Side-chain replacements in a nanobody modelled against a tetratricopeptide repeat protein

The target is a tetratricopeptide repeat family protein, or possibly one domain of it, from a hydrothermal vent metagenome. Its largely helical site mixes hydrophobic patches with acidic side chains.

Target sequence: MMRAADGGHSAAQNNIGLSYLHGLGTEKDDKKAFEWFDKSANQGFSYAQSELGMLYYDGKGIDKDIKLAKNWWLTAAMQEDEYAQFNLASLMLEQDDIKQAYYWFNRAMQNKHPDAEAALKLLKENYVE

Starting nanobody: QVQLVESGGALVQPGGSLRLSCAASGFTLRHFIMRWYRQAPGKEREWVAGMFVRVGLTSYEDSVKGRFTISRDDARNTVYLQMNSLKPEDTAVYYCNVFANGPYWGQGTQVTVSS

Predicted complex (target, then binder):
Amino acid sequence: MMRAADGGHSAAQNNIGLSYLHGLGTEKDDKKAFEWFDKSANQGFSYAQSELGMLYYDGKGIDKDIKLAKNWWLTAAMQEDEYAQFNLASLMLEQDDIKQAYYWFNRAMQNKHPDAEAALKLLKENYVE
Amino acid sequence: QVQLVESGGALVQPGGSLRLSCAASGFTLRHFIMRWYRQAPGKEREWVAGMFVRVGLTSYEDSVKGRFTISRDDARNTVYLQMNSLKPEDTAVYYCNVFANGPYWGQGTQVTVSS
Repeated sequence: MMRAADGGHSAAQNNIGLSYLHGLGTEKDDKKAFEWFDKSANQGFSYAQSELGMLYYDGKGIDKDIKLAKNWWLTAAMQEDEYAQFNLASLMLEQDDIKQAYYWFNRAMQNKHPDAEAALKLLKENYVE
Repeated sequence: QVQLVESGGALVQPGGSLRLSCAASGFTLRHFIMRWYRQAPGKEREWVAGMFVRVGLTSYEDSVKGRFTISRDDARNTVYLQMNSLKPEDTAVYYCNVFANGPYWGQGTQVTVSS
């Protein structure tokens, strides 16, 4: 099982995925982006797992599947990936699991996600503790 | 290419209303927290309001609560700031901001509240 620290190969695969997703040096191709993120994610690269979660969430390059999105985001979140933690928290908020949303937004903030503090403030102002 | 464009700024009388727009291109606003900031002449840029766009949760700076309202139009990839009961102290350049893979800012739109 490859870890995030073995990122040279899997990080390159993630960068290829990003290139297809955003049309950087190539035409945009959501299916190819999915394929490259899938390769990187299955090697344990957490940023690719977070991206794969988003593709399943949006149905981009693959059929929409919220359960798979959640599972991939949870997998990356357990590796302390702040973007996956933020996205997992956001999904739990959409599903009215306010306690789990607070938990994962706090983890994302500890890992310096740029929006985690703002998200927590929004929760506190809209959901009285 | 990520871009935010504000519009709707104008000269209005005290007590008047304006609706500002923040239109995004190159990314989907719905997945981010969108923020409105303002900067009066000689002052630092200050946070005014924010929206967790995906879920519609909002937050407002105390001096604008009850007067300003954020709304969204996901189909147009746009967030709005409805400003009512405008006061001279609301005079500023208004900016929208998101954090994606870094902070992105619009160019700003001027709001002037004067007799």

Both chains are numbered sequentially, without an antibody numbering scheme. Initially, binder His31 and Arg35 in CDR1 pair with target Asp58 and Asp115, while CDR2 lies against target Phe86, Leu93 and Glu94. All structures and effects of sequence changes are computed predictions, not measurements. Replacements are made in the binder, and each variant is compared with the baseline, the best design so far.

1. Replacing threonine 28 with serine, arginine 54 with methionine and valine 55 with alanine is predicted to be severely damaging. No reliable pose emerges. Losing Arg54's salt bridge to target Glu94 or Val55's packing against target Leu93 may contribute, but the effects cannot be separated.

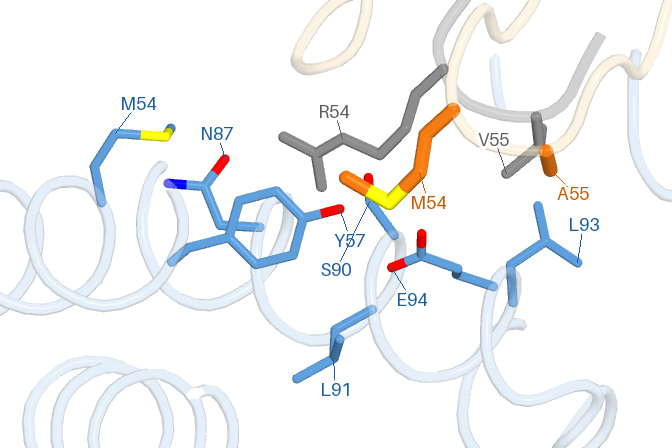
Arg54 to methionine and Val55 to alanine near target Tyr57, Leu93 and Glu94, with old side chains gray, new ones orange and target residues blue. Dashes in these pictures mark polar contacts in a single prediction; the text goes by what most predictions agree on, which may be fewer bonds.

2. Phenylalanine 99 to tyrosine is predicted to be tolerated. Either CDR3 ring rests on target Pro114, and the added hydroxyl finds no partner on the target. The baseline stands.

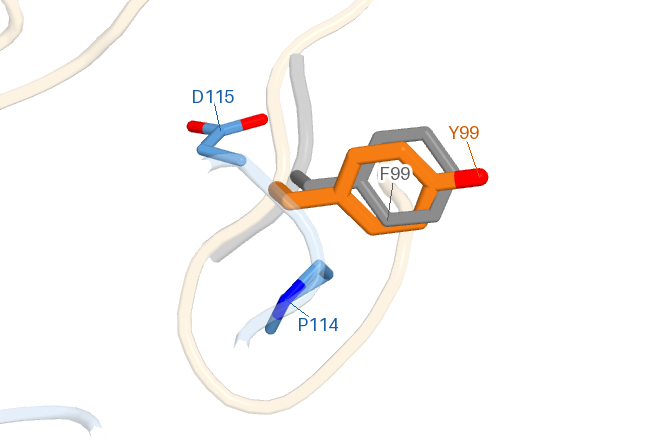
Phe99 to tyrosine beside target Pro114 and Asp115.

3. Arginine 54 to tyrosine is expected to hurt badly, leaving the binding mode uncertain. A rigid, neutral ring probably fits poorly where arginine reaches past target Tyr57 and Ser90 to pair with Glu94.

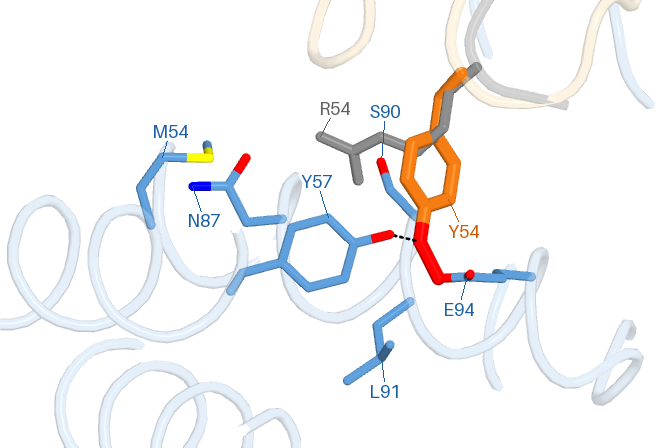
Arg54 to tyrosine near target Tyr57, Ser90 and Glu94.

4. Together, phenylalanine 52 to leucine, arginine 54 to methionine and alanine 100 to tyrosine are predicted to be advantageous. Leu52 keeps target Phe86 and Phe105 from a wider set of contacts. Binder Met54 packs against target Tyr57 and Ser90 without the salt bridge, which is evidently dispensable here. Tyr100 adds packing and a hydrogen bond with target His22, and binder Arg30 gains a salt bridge to target Asp58. All three replacements carry forward, with no individual credit assignable.

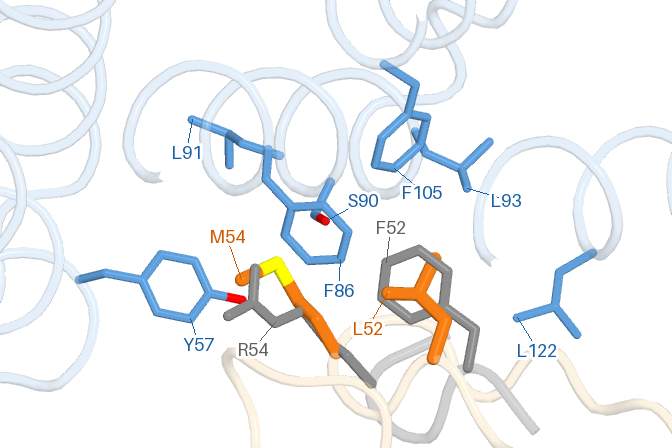
Phe52 to leucine and Arg54 to methionine among target Tyr57, Phe86, Ser90 and Phe105.

5. Histidine 31 to tyrosine, leucine 52 to glycine and tyrosine 100 to serine are expected to hurt greatly. The complex cannot be placed with confidence. His31's hydrogen bond to target Asp58 and Leu52's hydrophobic packing are plausible losses, as is the ring against target His22.

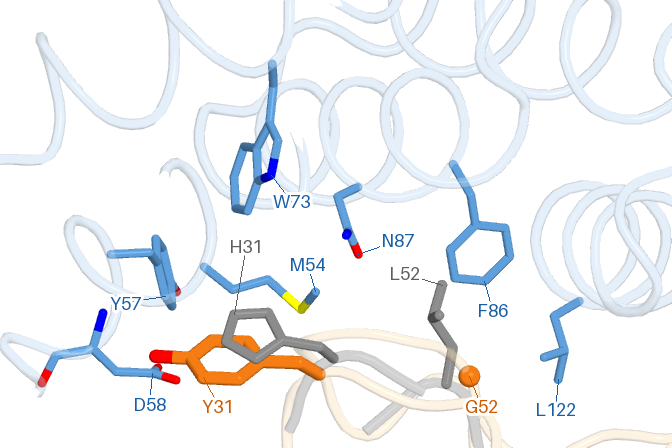
His31 to tyrosine and Leu52 to glycine, overlaid on the earlier pose near target Asp58, Trp73 and Phe86.

6. Isoleucine 33 to leucine is expected to help. The side chain still meets target Asp115, Ala118 and Ala119 but exchanges Phe86 for Leu122. Elsewhere, hydrogen bonds form from binder Gln1 to target His22 (between backbones) and from Tyr100 to target Glu51. Moving the branch point outward may improve the fit against the helix. Leu33 joins the baseline.

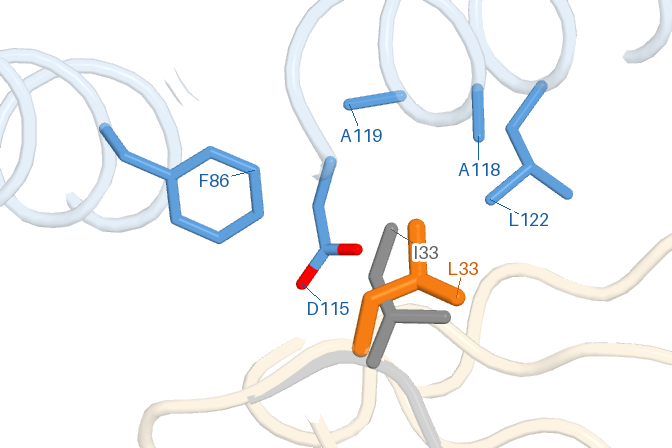
Ile33 to leucine among target Phe86, Asp115, Ala118 and Leu122.

7. Combining threonine 28 to serine, arginine 30 to isoleucine and methionine 54 to arginine is predicted to be advantageous. Ser28 preserves a hydrogen bond to target Asp58, while Ile30 gives up the salt bridge there but stays against target Tyr57. The restored Arg54 adds packing with target Trp73 and hydrogen bonds to Asn87 and Ser90. This network may explain the gain, though it is not isolated. The variant becomes the baseline.

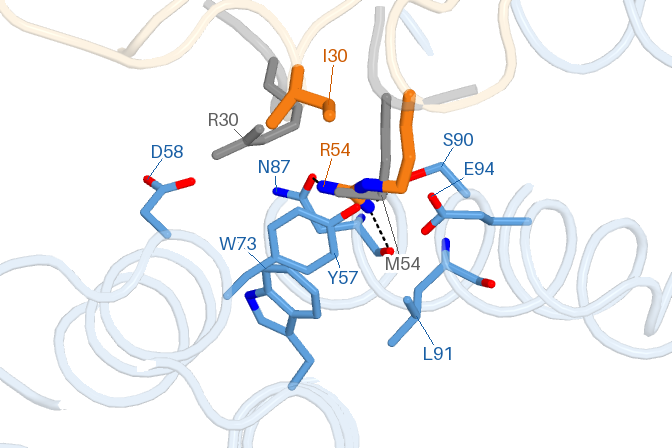
Met54 to arginine and Arg30 to isoleucine near target Tyr57, Asp58, Asn87 and Ser90.

8. Leucine 33 to aspartate, phenylalanine 99 to valine and asparagine 101 to glycine are predicted to be highly damaging. No dependable pose remains. Asp33 would put a negative charge beside target Asp115, and Val99 offers less surface to target Pro114; either could contribute.

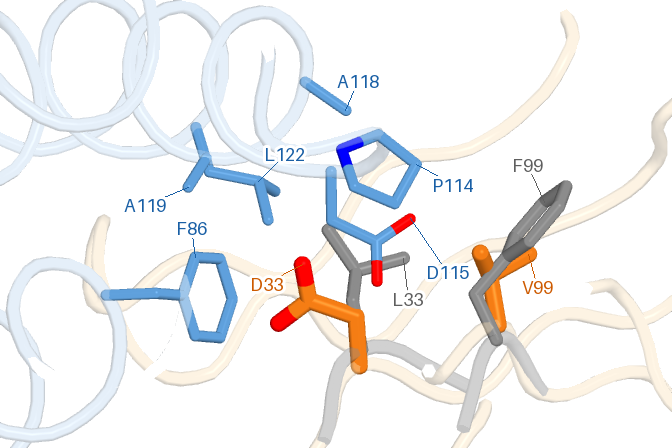
Leu33 to aspartate and Phe99 to valine, overlaid on the earlier pose near target Pro114 and Asp115.

9. Leucine 57 to aspartate is predicted to be tolerated but is not adopted. Aspartate loses target Leu122, keeps Asn126 and Tyr127, and hydrogen bonds to the latter. Polar contact apparently can substitute for hydrophobic packing here.

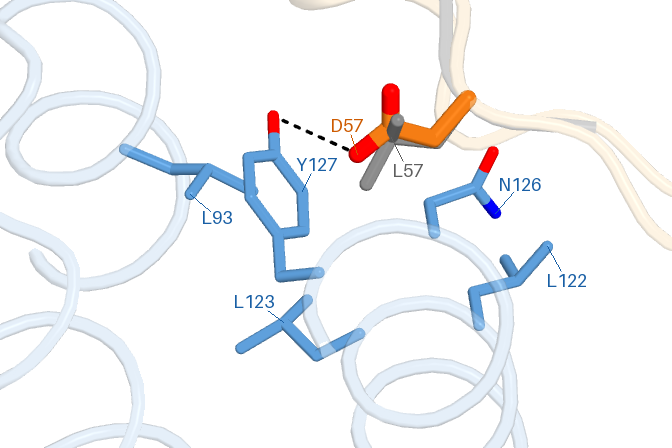
Leu57 to aspartate near target Leu122, Asn126 and Tyr127.

10. Glycine 26 to alanine, arginine 35 to lysine and tyrosine 100 to asparagine are expected to make little difference. Lys35 maintains the salt bridge to target Asp115, suggesting that charge is what matters. Asn100 leaves target His22, while Ala26 packs against it and may compensate. The baseline is unchanged.

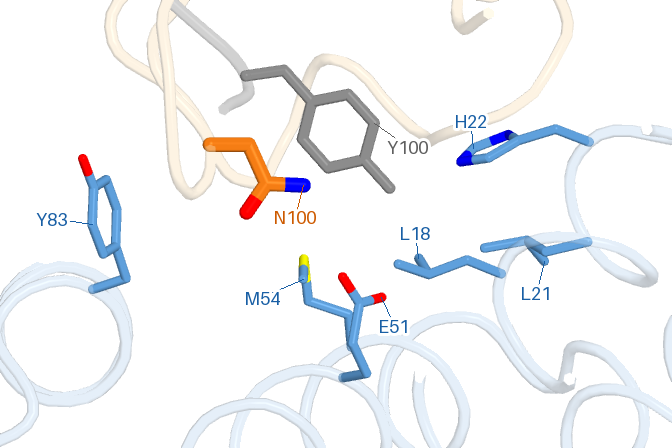
Tyr100 to asparagine near target His22, Glu51 and Tyr83.

11. Isoleucine 30 to threonine, arginine 54 to serine and tyrosine 100 to phenylalanine are expected to hurt severely. Thr30 only grazes target Tyr57, and Phe100 cannot hydrogen bond to target His22. Ser54 retains only target Glu94, probably being too short to fill the space between Trp73 and Ser90.

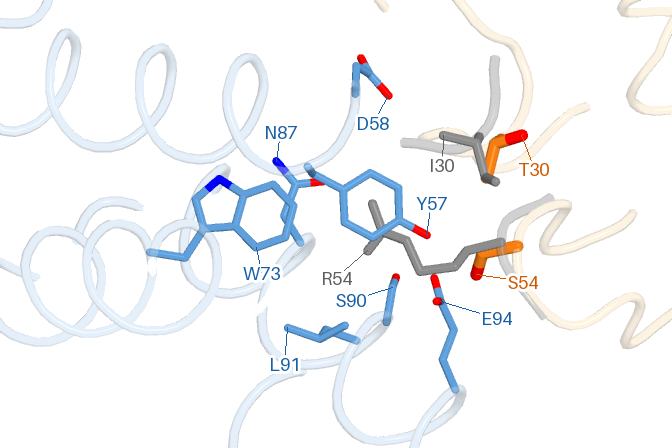
Arg54 to serine and Ile30 to threonine near target Tyr57, Trp73 and Glu94.

12. Serine 28 to asparagine, phenylalanine 32 to glycine and phenylalanine 99 to methionine are predicted to be tolerated. Asn28 still hydrogen bonds to target Asp58, Phe32 had little contact to lose, and Met99 covers target Pro114 and Asp115 as the ring did. Tyr100 loses target His22 without a net penalty. None is retained.

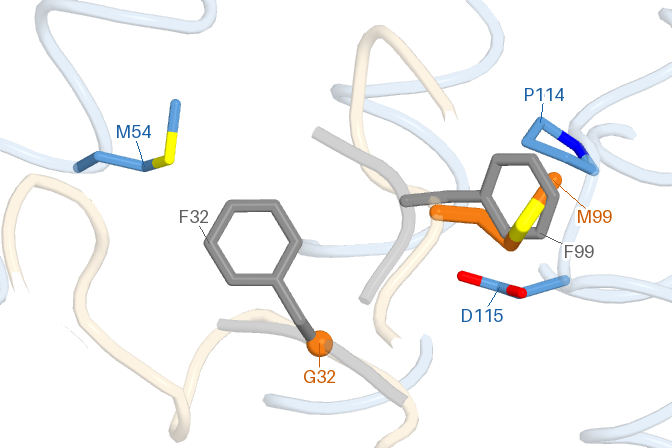
Phe99 to methionine and Phe32 to glycine near target Met54, Pro114 and Asp115.

13. Serine 28 to glycine, serine 59 to glycine and tyrosine 100 to tryptophan are predicted to be damaging. Hydrogen bonds to target Asp58 and His22 disappear, although Trp100 still packs against the histidine, and position 59 remains peripheral. Variant 10 tolerates losing both bonds, so the contacts do not fully explain this decline.

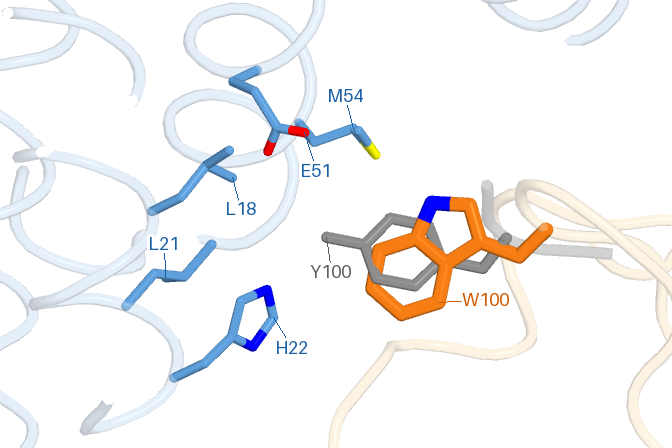
Tyr100 to tryptophan near target Leu21, His22 and Glu51.

14. Arginine 35 to serine, leucine 52 to valine and serine 59 to asparagine are expected to hurt considerably. The salt bridge to target Asp115 vanishes, and the shorter Val52 meets target Ala119 instead of Phe86 and Phe105. These losses likely outweigh Asn59's new hydrogen bond to target Glu125.

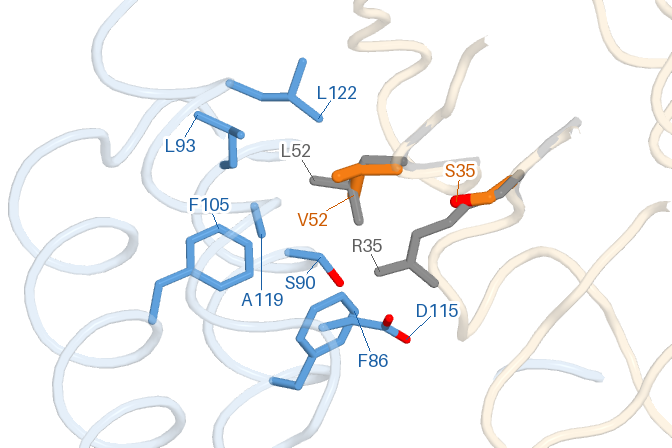
Leu52 to valine and Arg35 to serine near target Phe86, Phe105 and Asp115.

15. Leucine 57 to asparagine, threonine 58 to glutamate and tyrosine 100 to leucine are predicted to be very damaging. Asn57 keeps the same partners, while Leu100 trades target His22 for a backbone hydrogen bond to target Tyr83. Glu58 might be repelled by target Glu125, but that contact is marginal and the cause remains unclear.

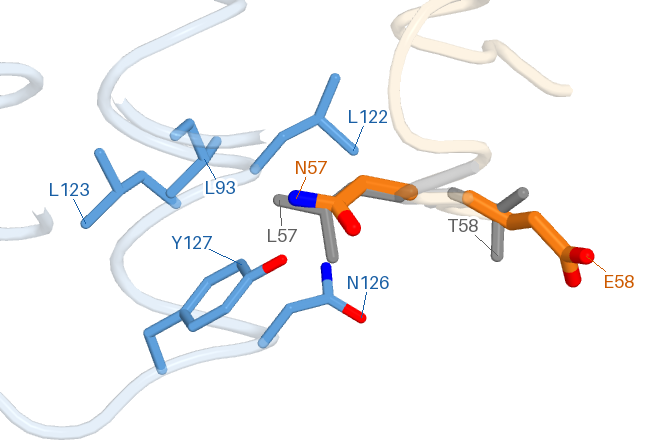
Leu57 to asparagine and Thr58 to glutamate near target Leu122, Asn126 and Tyr127.

16. Leucine 33 to phenylalanine, arginine 35 to serine and arginine 54 to tryptophan are expected to hurt substantially. Phe33 adds target Leu122, and Trp54 packs widely, hydrogen bonding to target Tyr57 and Glu94 instead of Asn87 and Ser90. However, the salt bridge to target Asp115 is lost and binder residues 28, 30 and 31 shed contacts, suggesting that the added bulk displaces CDR1.

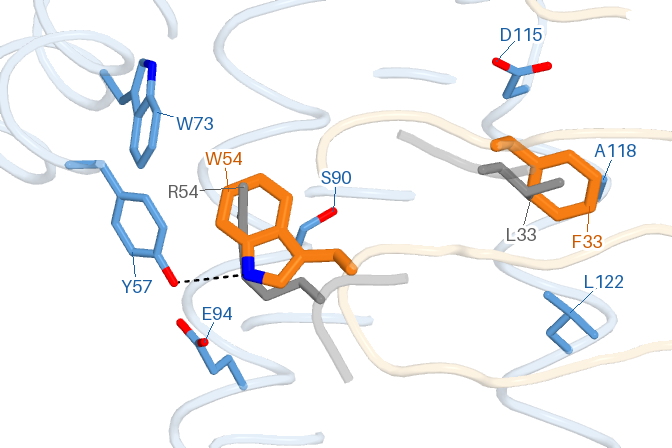
Arg54 to tryptophan and Leu33 to phenylalanine near target Tyr57, Glu94 and Asp115.

17. Phenylalanine 99 to tyrosine, tyrosine 100 to asparagine and asparagine 101 to glycine are predicted to be neutral overall. Tyr99 preserves packing with target Pro114 and Asp115. Asn100 leaves target His22, perhaps offset by binder Gln1 packing there and Gly101's backbone hydrogen bond to target Tyr83. The baseline stays.

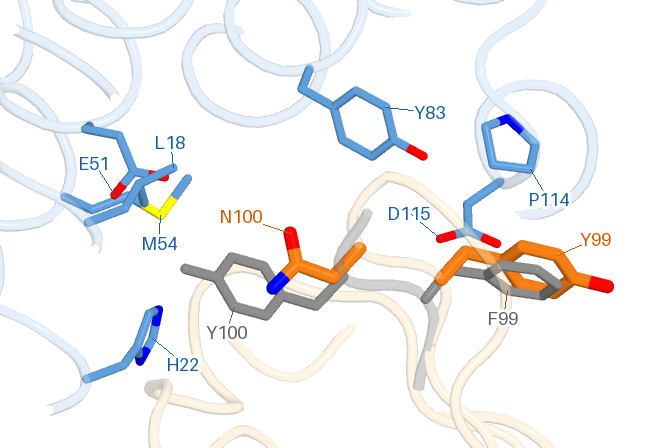
Phe99 to tyrosine and Tyr100 to asparagine near target His22, Tyr83 and Pro114.

The best design is variant 7, predicted to improve greatly on the start and modelled with a confident interface. It carries the new residues Ser28, Ile30, Leu33, Leu52 and Tyr100, with Arg54 restored.

Final sequence: QVQLVESGGALVQPGGSLRLSCAASGFSLIHFLMRWYRQAPGKEREWVAGMLVRVGLTSYEDSVKGRFTISRDDARNTVYLQMNSLKPEDTAVYYCNVFYNGPYWGQGTQVTVSS

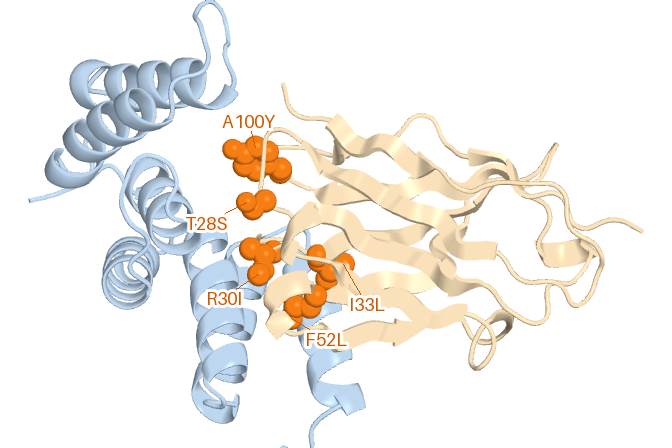
The final complex, with the target pale blue, the binder pale orange and side chains that differ from the start as orange spheres.

The predictions favor an interface carried by CDR1 and CDR2: His31 against target Asp58 and Trp73, leucine at 33 beside target Ala118, a positive charge at 35 for target Asp115, and leucine at 52 against target Phe86 and Phe105. Position 54 appears to want a long, flexible side chain, preferably arginine hydrogen bonding to target Asn87 and Ser90. There is more latitude at 57 (leucine or aspartate), 99 (aromatic or methionine) and 100 (tyrosine or asparagine). The clearest replacement to avoid is tyrosine at 54. Evidence from combined replacements also argues against serine or tryptophan there, serine at 35, residues smaller than leucine at 52, and acidic side chains at 33 or 58, near the target's own carboxylates.